Engineer: The target is a cyclic nucleotide-binding domain-containing protein from Leptothrix ochracea: MSAMNYENLMHVVQSLNTEDAFRIRIDHFQWRTLANYISPQDFRAGDHLILEGDRDRTVYFLEQGSVQLYPGVSNPGGRVMVLRPGAVLGEIGLFRDGPQVVNAEAMTPVVAWALRLPRFEEMVLRAPALAVEVMRAAGGVVVARARASLHRQGSSGPSMTVY

The starting binder is a nanobody, numbered sequentially along its chain: QVQLQESGGGLVQPGGSLRLSCAASGRISSDDIMSWFRQAPGKEREFVAVADLSSGKGFYADSVQGRFTVSRDDAKNTVYLQMNSLKPEDTAVYYCAIFLRVSSGLAEVYWGQGTQVTVSA

Here is the predicted structure of the unmutated complex.
């Protein structure tokens, strides 16, 4: 039985130590419950997990590979966010309805686990304590990324966009 | 600061081959990603190929799979793109890019100047 598939995801989520890590504090039983709400999906290098302008509110948890995040056209210079195994993307979709404001493009082959909004809404109903913890961890990611954007703006002017 | 220099572009007939080179100033580490992109007139820049730093395997966009091969020469800090069975739709400016220190979560990105590839009868 390949019940071990979500265990690889659990390991990389718990191991990631970046400032924007998805810091979820749940036990083994809650991880198994969470796994019932997420589905693995393969992406090839160059594929988009998220297209800017789409209204899909799917959240992805990255198990394997690297993903770059960029708005509009790809920025040819400077800095770009690159997400590693254990990271979450699309997290703003848990908090608001609206078009996606960034592209997420696979830089390598990627395995990511999708949490689609209807499945999260089912989690809210059936496992509310887990759903609250998912929201709290996702909120931490939003805050970390907003702070990183503010630090970059300090050298370029007052306009800020939170992604 | 890293500078990238592409070379090897040119005019070629359909079915022909070209080999592009991208030389980097300074050493490439396992914490970096080097890849090829291309941009045709009026279109957005698109992914072409990347070399996996750990395995040495290449990964490719569907449109070039089986026709293009990427390789690295770490001693020369150079990445190559071998382009075979070229088609008119491969006409584009080809760019190499390096993403430095990807483990940090905020990579510095440098792009080459680009090299023109034109495939026409």
């Amino acid at each position: 039985m390949s019940a071990m598939n979500y265990e690889n995801l659990m390991h990389v989520v718990q191991s990631l130590n970046t400032e924007d890590a998805f810091r979820i504090r749940i036990d083994h039983f809650q991880w198994r419950t969470l796994a019932n709400y997420i589905s693995p999906q393969d992406f090839r290098a160059g594929d988009h997990l998220i297209l800017e302008g789409d209204r899909d509110r799917t959240v992805y948890f990255l198990e394997q590979g690297s993903v770059q995040l960029y708005p509009g056209v790809s920025n040819p210079g400077g800095r770009v966010m690159v997400l590693r195994p254990g990271a979450v993307l699309g997290e703003i979709g848990l908090f608001r309805d609206g078009p996606q404001v960034v592209n997420a493009e696979a830089m390598t082959p990627v395995v990511a686990w999708a949490l689609r909004l209807p499945r999260f809404e089912e989690m809210v109903l059936r496992a509310p304590a887990l759903a609250v913890e998912v929201m709290r961890a996702a909120g931490g990611v939003v805050v970390a990324r907003a702070r990183a954007s503010l630090h970059r703006q300090g050298s370029s002017g007052p306009s800020m966009t939170v992604y | 600061q890293v500078q990238l220099q592409e070379s090897g572009g040119g005019l070629v007939q359909p079915g022909g081959s070209l080999r592009l080179s991208c030389a980097a100033s300074g050493r490439i580490s396992s914490d970096d990603i080097m890849s090829w992109f291309r941009q045709a007139p009026g279109k957005e820049r698109e992914f072409v190929a990347v070399a996996d730093l750990s395995s040495g395997k290449g990964f490719y966009a569907d449109s070039v799979q089986g026709r293009f091969t990427v390789s690295r020469d770490d001693a020369k800090n150079t990445v190559y793109l071998q382009m075979n069975s070229l088609k008119p739709e491969d006409t584009a400016v080809y760019y190499c890019a390096i993403f430095l220190r990807v483990s940090s979560g905020l990579a510095e990105v440098y792009w080459g100047q680009g090299t023109q590839v034109t495939v026409s009868a």

Analyst: All the structures and binding outcomes here are computed predictions rather than measurements.

Engineer: Would a variant with Ser103Asn and Glu108Pro, both in the binder's CDR3, be preferred over the starting design?

Analyst: No, the start is predicted to bind far better and remains the incumbent. Ser103 has no lasting contact, while Glu108 rests against target Arg79. The variant cannot be placed reliably on the target. Proline may distort a stretch whose flanking residues, binder Ala107 and Val109, hydrogen-bond to the target's backbone.

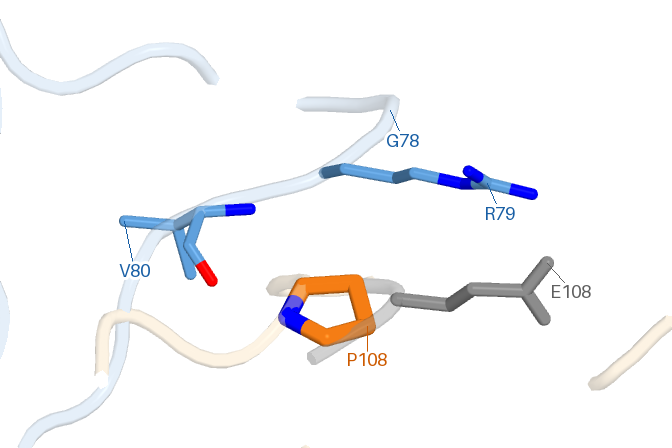
Glu108Pro is overlaid on the earlier pose near target Gly78, Arg79 and Val80, with the old side chain gray, the new one orange and the target's residues blue. Throughout, dashed lines are the polar contacts of just the one model drawn; only those that persist from model to model count as bonds in the text.

Engineer: Verdict on Phe99Ala with Gly105Leu, also in CDR3?

Analyst: Strongly detrimental, by prediction. Phe99 lies against target Gln68, Val80 and Met107, and Gly105 shares a backbone hydrogen bond with target Val82. No dependable bound arrangement emerges for the variant. Losing the ring plausibly leaves a hole, though the leucine could contribute too.

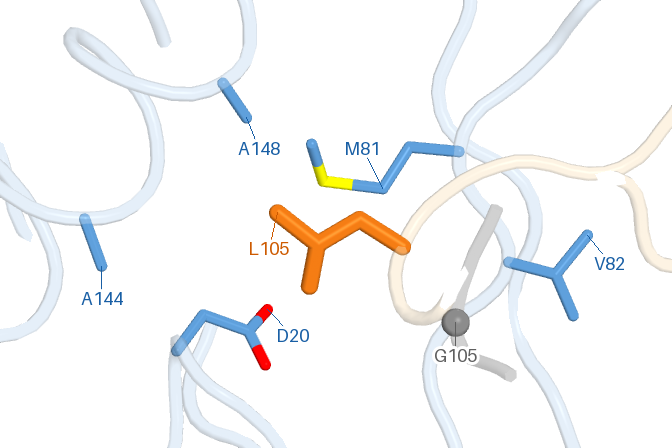
Gly105Leu is shown with target Asp20, Met81, Val82 and Ala148.

Engineer: Say we put Ile33Phe into CDR1 and Ser104Glu into CDR3. Gain, loss, or no real change?

Analyst: A predicted gain, and this becomes the incumbent. Ile33 touches only target Met107, whereas the larger phenylalanine also reaches Ser66 and Thr108. Binder position 104, previously without a steady partner, now meets target Thr18 and hydrogen-bonds to the Glu19 backbone. Binder Phe59 also picks up target Thr108. Either replacement, or both, could be helping by widening the interface.

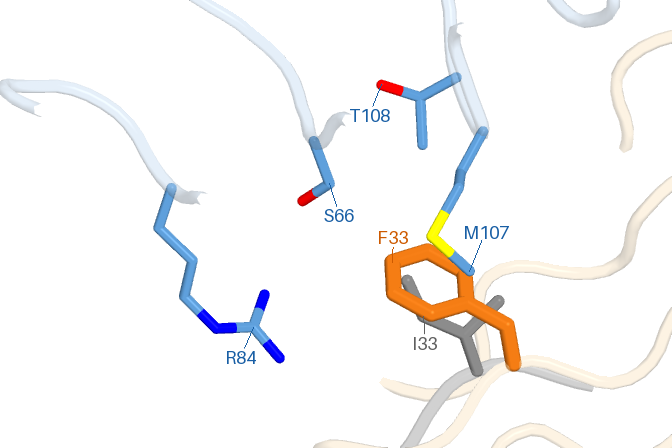
Ile33Phe is shown with target Ser66, Met107 and Thr108.

Engineer: With Phe59Asn in CDR2 and Val109Ser in CDR3, would the binder hold on more firmly?

Analyst: No, far less firmly in the prediction. Phe59 covers target Thr108 and Pro109. Binder Val109 sits against target Val80 and bonds through its backbone to Gly77 and Gly78. The variant has no trustworthy placement, perhaps because small polar side chains replace two hydrophobic contacts at once.

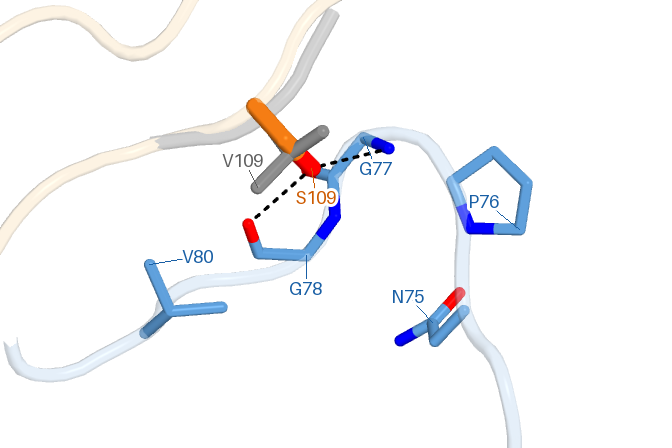
Val109Ser is shown with target Gly77, Gly78 and Val80.

Engineer: Would Glu104Leu with Ala107Leu be preferred over the incumbent?

Analyst: No, the incumbent is expected to bind far better. Leu104 touches target Thr18 and Glu19, but its side chain cannot make glutamate's hydrogen bond. Leu107 keeps the backbone bond to target Val80 and adds contact with Val82, while the binder's framework Trp111 leaves target Pro76. Those losses may matter, though they hardly explain so large a drop.

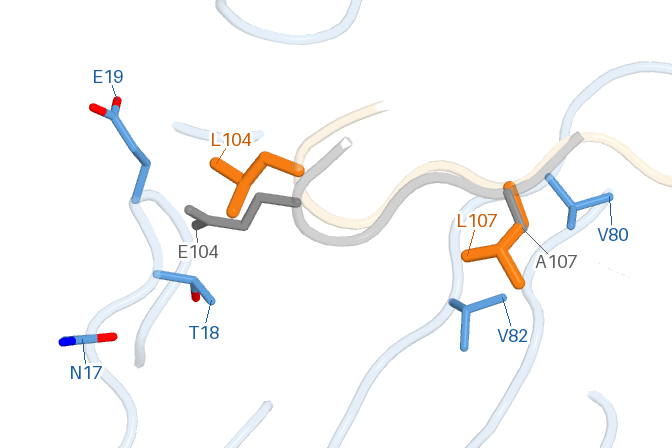
Ala107Leu and Glu104Leu are shown with target Thr18, Glu19, Val80 and Val82.

Engineer: Verdict on Phe99Tyr with Glu108Asp?

Analyst: Predicted to be beneficial, so both carry forward. Tyr99 keeps the ring's contacts with target Gln68, Val80 and Met107 and adds a hydrogen bond to Gln68. The shorter Asp108 gives up glutamate's packing against target Arg79 but retains the salt bridge, and binder Val102 now meets that arginine. The added hydroxyl is a plausible cause, although its effect is not isolated.

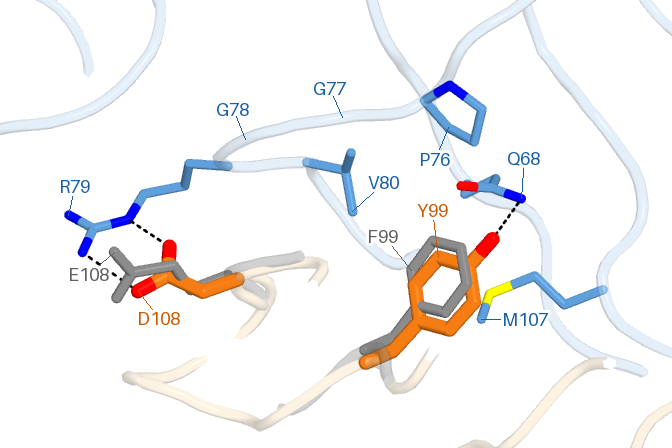
Phe99Tyr and Glu108Asp are shown with target Gln68, Arg79, Val80 and Met107.

Engineer: Say we introduce Phe59Ala and Gly105Tyr. Gain, loss, or no real change?

Analyst: A predicted loss. Ala59 still touches target Pro109 but no longer reaches Thr108. Tyr105 keeps the backbone bond to target Val82 and adds contacts with Asp20, Met81 and Ala148, and binder Trp111 gains target Asn75. The missing ring at 59 may outweigh these additions, or tyrosine may fit poorly at 105.

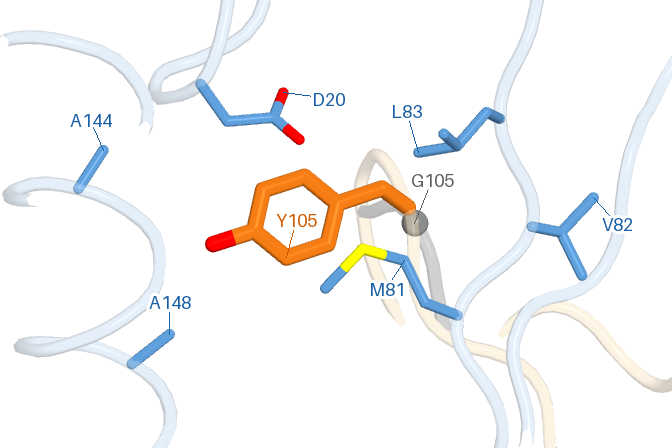
Gly105Tyr is shown with target Asp20, Met81, Val82 and Ala148.

Engineer: With Gly105Ile and Leu106Glu in CDR3, would the binder grip more firmly?

Analyst: No, it is modelled to hold about as firmly, and the incumbent stays. Ile105 preserves the backbone bond and reaches target Thr18, Asp20 and Met81. Leu106 lies against target Arg79, Met81 and Arg152; glutamate there keeps Arg79, loses Met81 and forms a salt bridge with Arg152. Gains and losses may cancel.

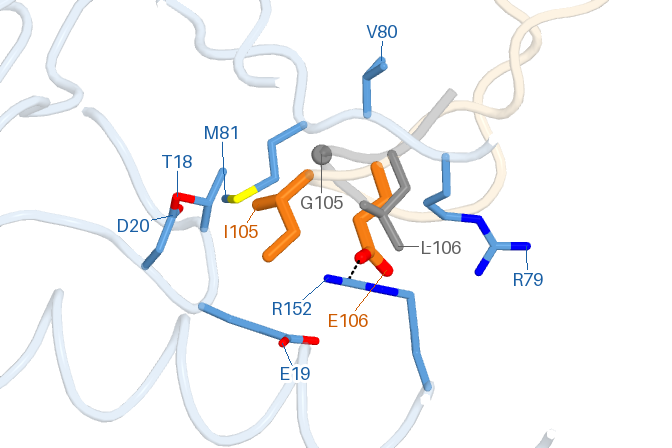
Leu106Glu and Gly105Ile are shown with target Thr18, Asp20, Arg79, Met81 and Arg152.

Engineer: Would Gly105Ile be preferred over the incumbent if paired with Lys57Glu in CDR2?

Analyst: No, neither design is predicted to bind better, so the incumbent stands. Position 57 has no persistent target contact with either charge. Ile105 again adds target Thr18, Asp20 and Met81 while bonding to the Val82 backbone. This suggests that isoleucine is tolerated there, but that its extra contacts bring little.

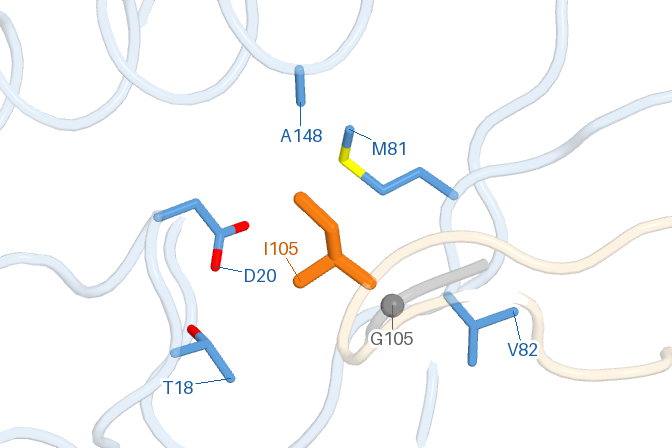
Gly105Ile is shown with target Thr18, Asp20, Met81 and Val82.

Engineer: Verdict on Phe33Met with Val109Tyr?

Analyst: Strongly detrimental in the prediction. Met33 keeps target Met107 but loses Ser66. Tyr109 retains target Val80 and the Gly78 backbone bond, presses on Gly78 and Arg79, and hydrogen-bonds to the Asn75 backbone. The binder shifts: its Val102 moves from target Arg79 to Val82, and its Glu104 stops packing against target Thr18. The bulky tyrosine may be displacing CDR3.

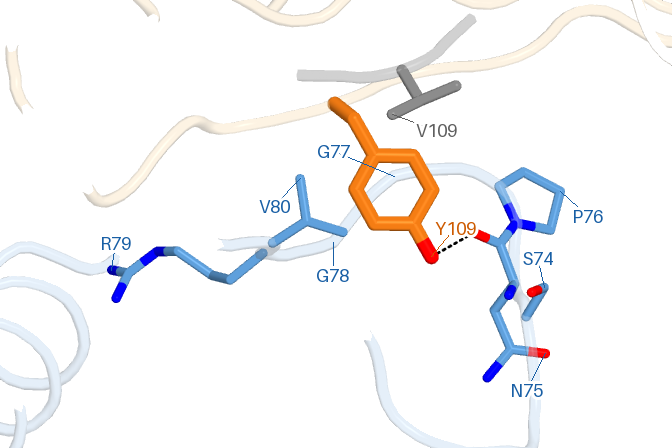
Val109Tyr is shown with target Asn75, Gly78, Arg79 and Val80.

Engineer: Say we make Tyr99Leu and Asp108His. Gain, loss, or no real change?

Analyst: A large predicted loss. Leucine lacks the ring and hydroxyl that engage target Gln68, and histidine lacks the negative charge that pairs with target Arg79. The variant's position on the target is uncertain, so blaming either is an inference from the incumbent's contacts.

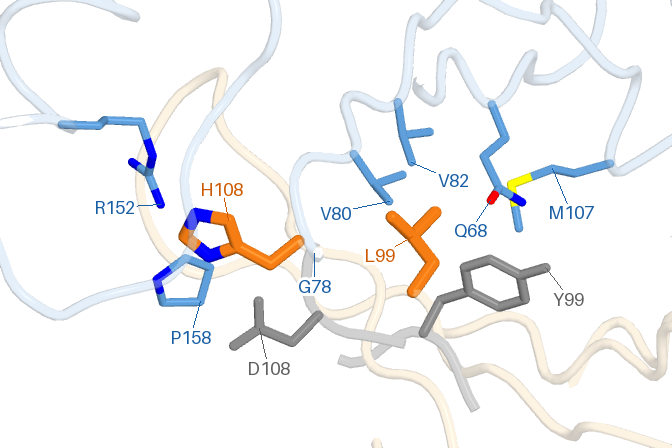
Tyr99Leu and Asp108His are shown with target Gln68, Gly78, Val80 and Met107.

Engineer: Would Val102Tyr and Val109Ile in CDR3 give a firmer hold?

Analyst: No, the computed hold is far weaker. Tyr102 touches target Arg79 as valine does. Ile109 keeps target Val80 and makes backbone bonds to Gly77 and Gly78. However, binder Leu106 loses target Arg79, and binder Glu104 comes near the like charge of target Glu19, although binder Asp31 gains a hydrogen bond with target Arg84. The added bulk may unsettle the loop, but the contacts explain the drop only partly.

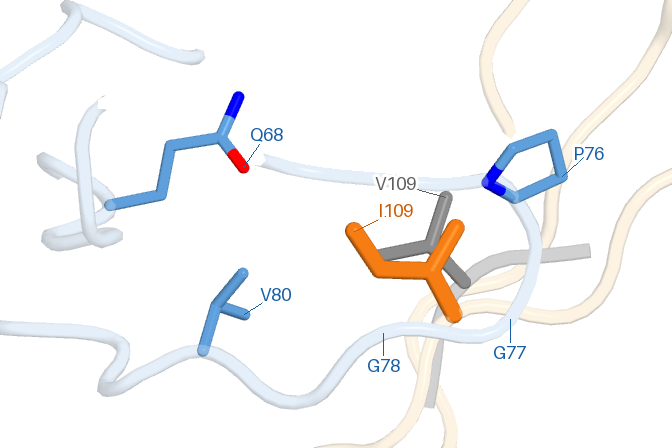
Val109Ile is shown with target Gly77, Gly78 and Val80.

Engineer: Would Phe33His with Leu106Phe be preferred over the incumbent?

Analyst: No, the incumbent is predicted to bind better. The more polar His33 holds target Met107 but loses Ser66. Phe106 keeps leucine's partners, target Arg79, Met81 and Arg152, and adds Ala148 and Tyr163. Either that broader contact fails to offset the change at 33, or the ring is itself unhelpful.

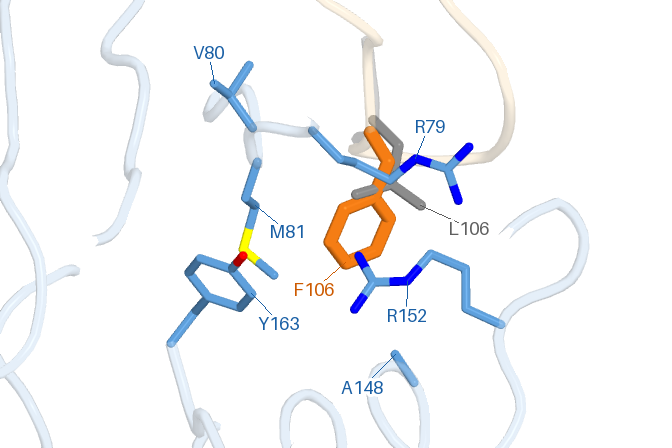
Leu106Phe is shown with target Arg79, Met81, Ala148, Arg152 and Tyr163.

Engineer: Verdict on Tyr99Leu with Leu106Gly?

Analyst: Predicted to be strongly detrimental. Glycine removes the side chain lying against target Arg79, Met81 and Arg152, and Leu99 cannot supply tyrosine's hydrogen bond to target Gln68. No convincing complex forms, as with the other variants lacking a ring at 99. That points to the ring, though each carries another replacement.

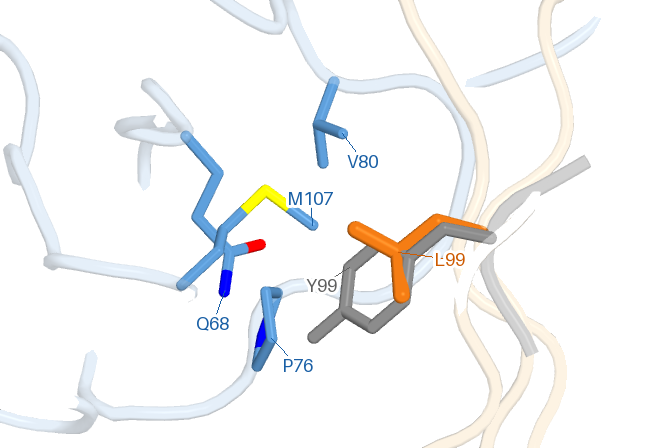
Tyr99Leu is overlaid on the earlier pose near target Gln68, Val80 and Met107.

Engineer: Say we build Arg101Ser and Asp108Lys into CDR3. Gain, loss, or no real change?

Analyst: A loss, as computed. Arg101 sits near the like-charged target Arg84, and Ser101 has no steady partner. Lys108 loses the salt bridge and only grazes target Gly77, Gly78 and Arg79. Among other rearrangements, binder Asp31 and Phe33 gain target Arg84, while binder Val102 loses target Arg79. Reversing the charge at 108 probably costs more than any relief at 101 returns.

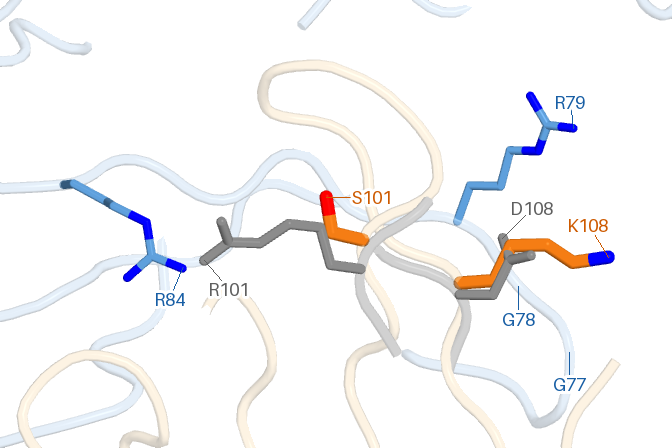
Asp108Lys and Arg101Ser are shown with target Gly77, Gly78, Arg79 and Arg84.

Engineer: With Glu104Ile and Val109Leu, would the binder hold on more firmly?

Analyst: No, it is expected to hold far less firmly. Ile104 touches target Thr18 but loses the hydrogen bond to the Glu19 backbone. Leu109 keeps its backbone bond to target Gly78 yet no longer rests against Gly77 or Val80. Hydrophobicity alone seems to replace neither glutamate's bond nor valine's shape.

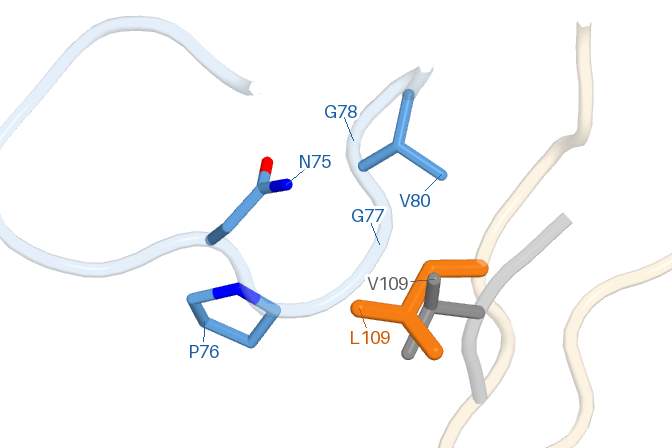
Val109Leu is shown with target Gly77, Gly78 and Val80.

Engineer: Would Gly58Asn in CDR2 with Leu106Glu be preferred over the incumbent?

Analyst: Yes, it is predicted to bind better and becomes the incumbent. Position 58 has no lasting target contact before or after. Glu106 gives up target Met81 but forms salt bridges with both Arg79 and Arg152, and binder Asp108 now also nestles against target Arg79. Beside Ile105, this glutamate bridges only to Arg152 with no predicted benefit. Engaging both arginines may make the difference, though an indirect effect of Asn58 is possible.

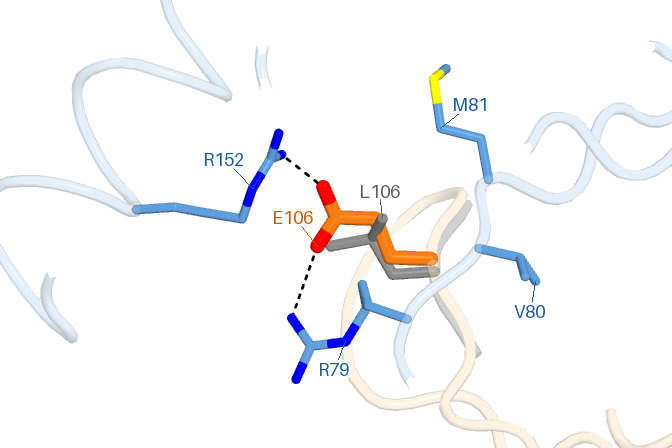
Leu106Glu is shown with target Arg79, Met81 and Arg152.

Engineer: Verdict on Phe59Leu with Val109Pro?

Analyst: Strongly detrimental, by prediction. The variant finds no reliable bound position. Proline has no backbone amide hydrogen, so it may disrupt valine's pairing with target Gly78 as well as its fit against Val80. Leu59 may also cover target Thr108 and Pro109 less well than a ring.

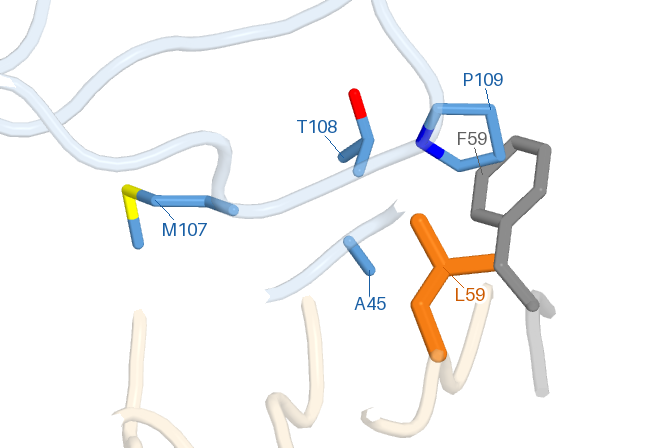
Phe59Leu is shown with target Ala45, Met107, Thr108 and Pro109.

Engineer: Which design is best overall?

Analyst: The one carrying Ile33Phe, Gly58Asn, Phe99Tyr, Ser104Glu, Leu106Glu and Glu108Asp. It is predicted to bind far better than the start, with a confidently modelled interface: QVQLQESGGGLVQPGGSLRLSCAASGRISSDDFMSWFRQAPGKEREFVAVADLSSGKNFYADSVQGRFTVSRDDAKNTVYLQMNSLKPEDTAVYYCAIYLRVSEGEADVYWGQGTQVTVSA

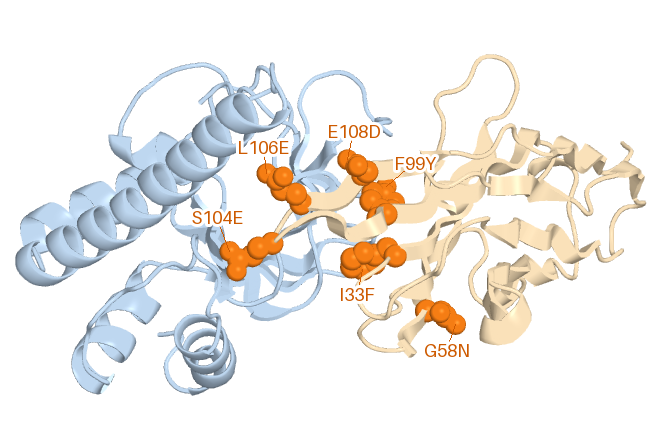
The whole final complex is shown with the target pale blue, the binder pale orange and the side chains that differ from the start as orange spheres.

Engineer: What does this target want from a binder?

Analyst: The predictions favor a CDR3 that pairs with the target's backbone, joining binder Gly105, Ala107 and Val109 to target Val82, Val80 and Gly78 respectively. Along it they favor acidic side chains: Glu106 between target Arg79 and Arg152, Asp108 at target Arg79, and Glu104 at the backbone of target Glu19.

They also favor aromatic rings: Tyr99 against target Gln68, Val80 and Met107, Phe33 against target Ser66 and Met107, and Phe59 against target Thr108 and Pro109. The binder's framework adds Phe47 on target Ala45 and Gly46, Asp62 paired with target Arg44, and Trp111 on target Pro76.

They disfavor losing those rings, proline in the paired stretch, a positive charge at 108, hydrophobic residues at 104, and every replacement tried for Val109, even isoleucine. Extra bulk at 105, 106 or 107 adds contacts without a predicted gain. Because the replacements all come in pairs, each preference is an inference, firmest where several variants agree.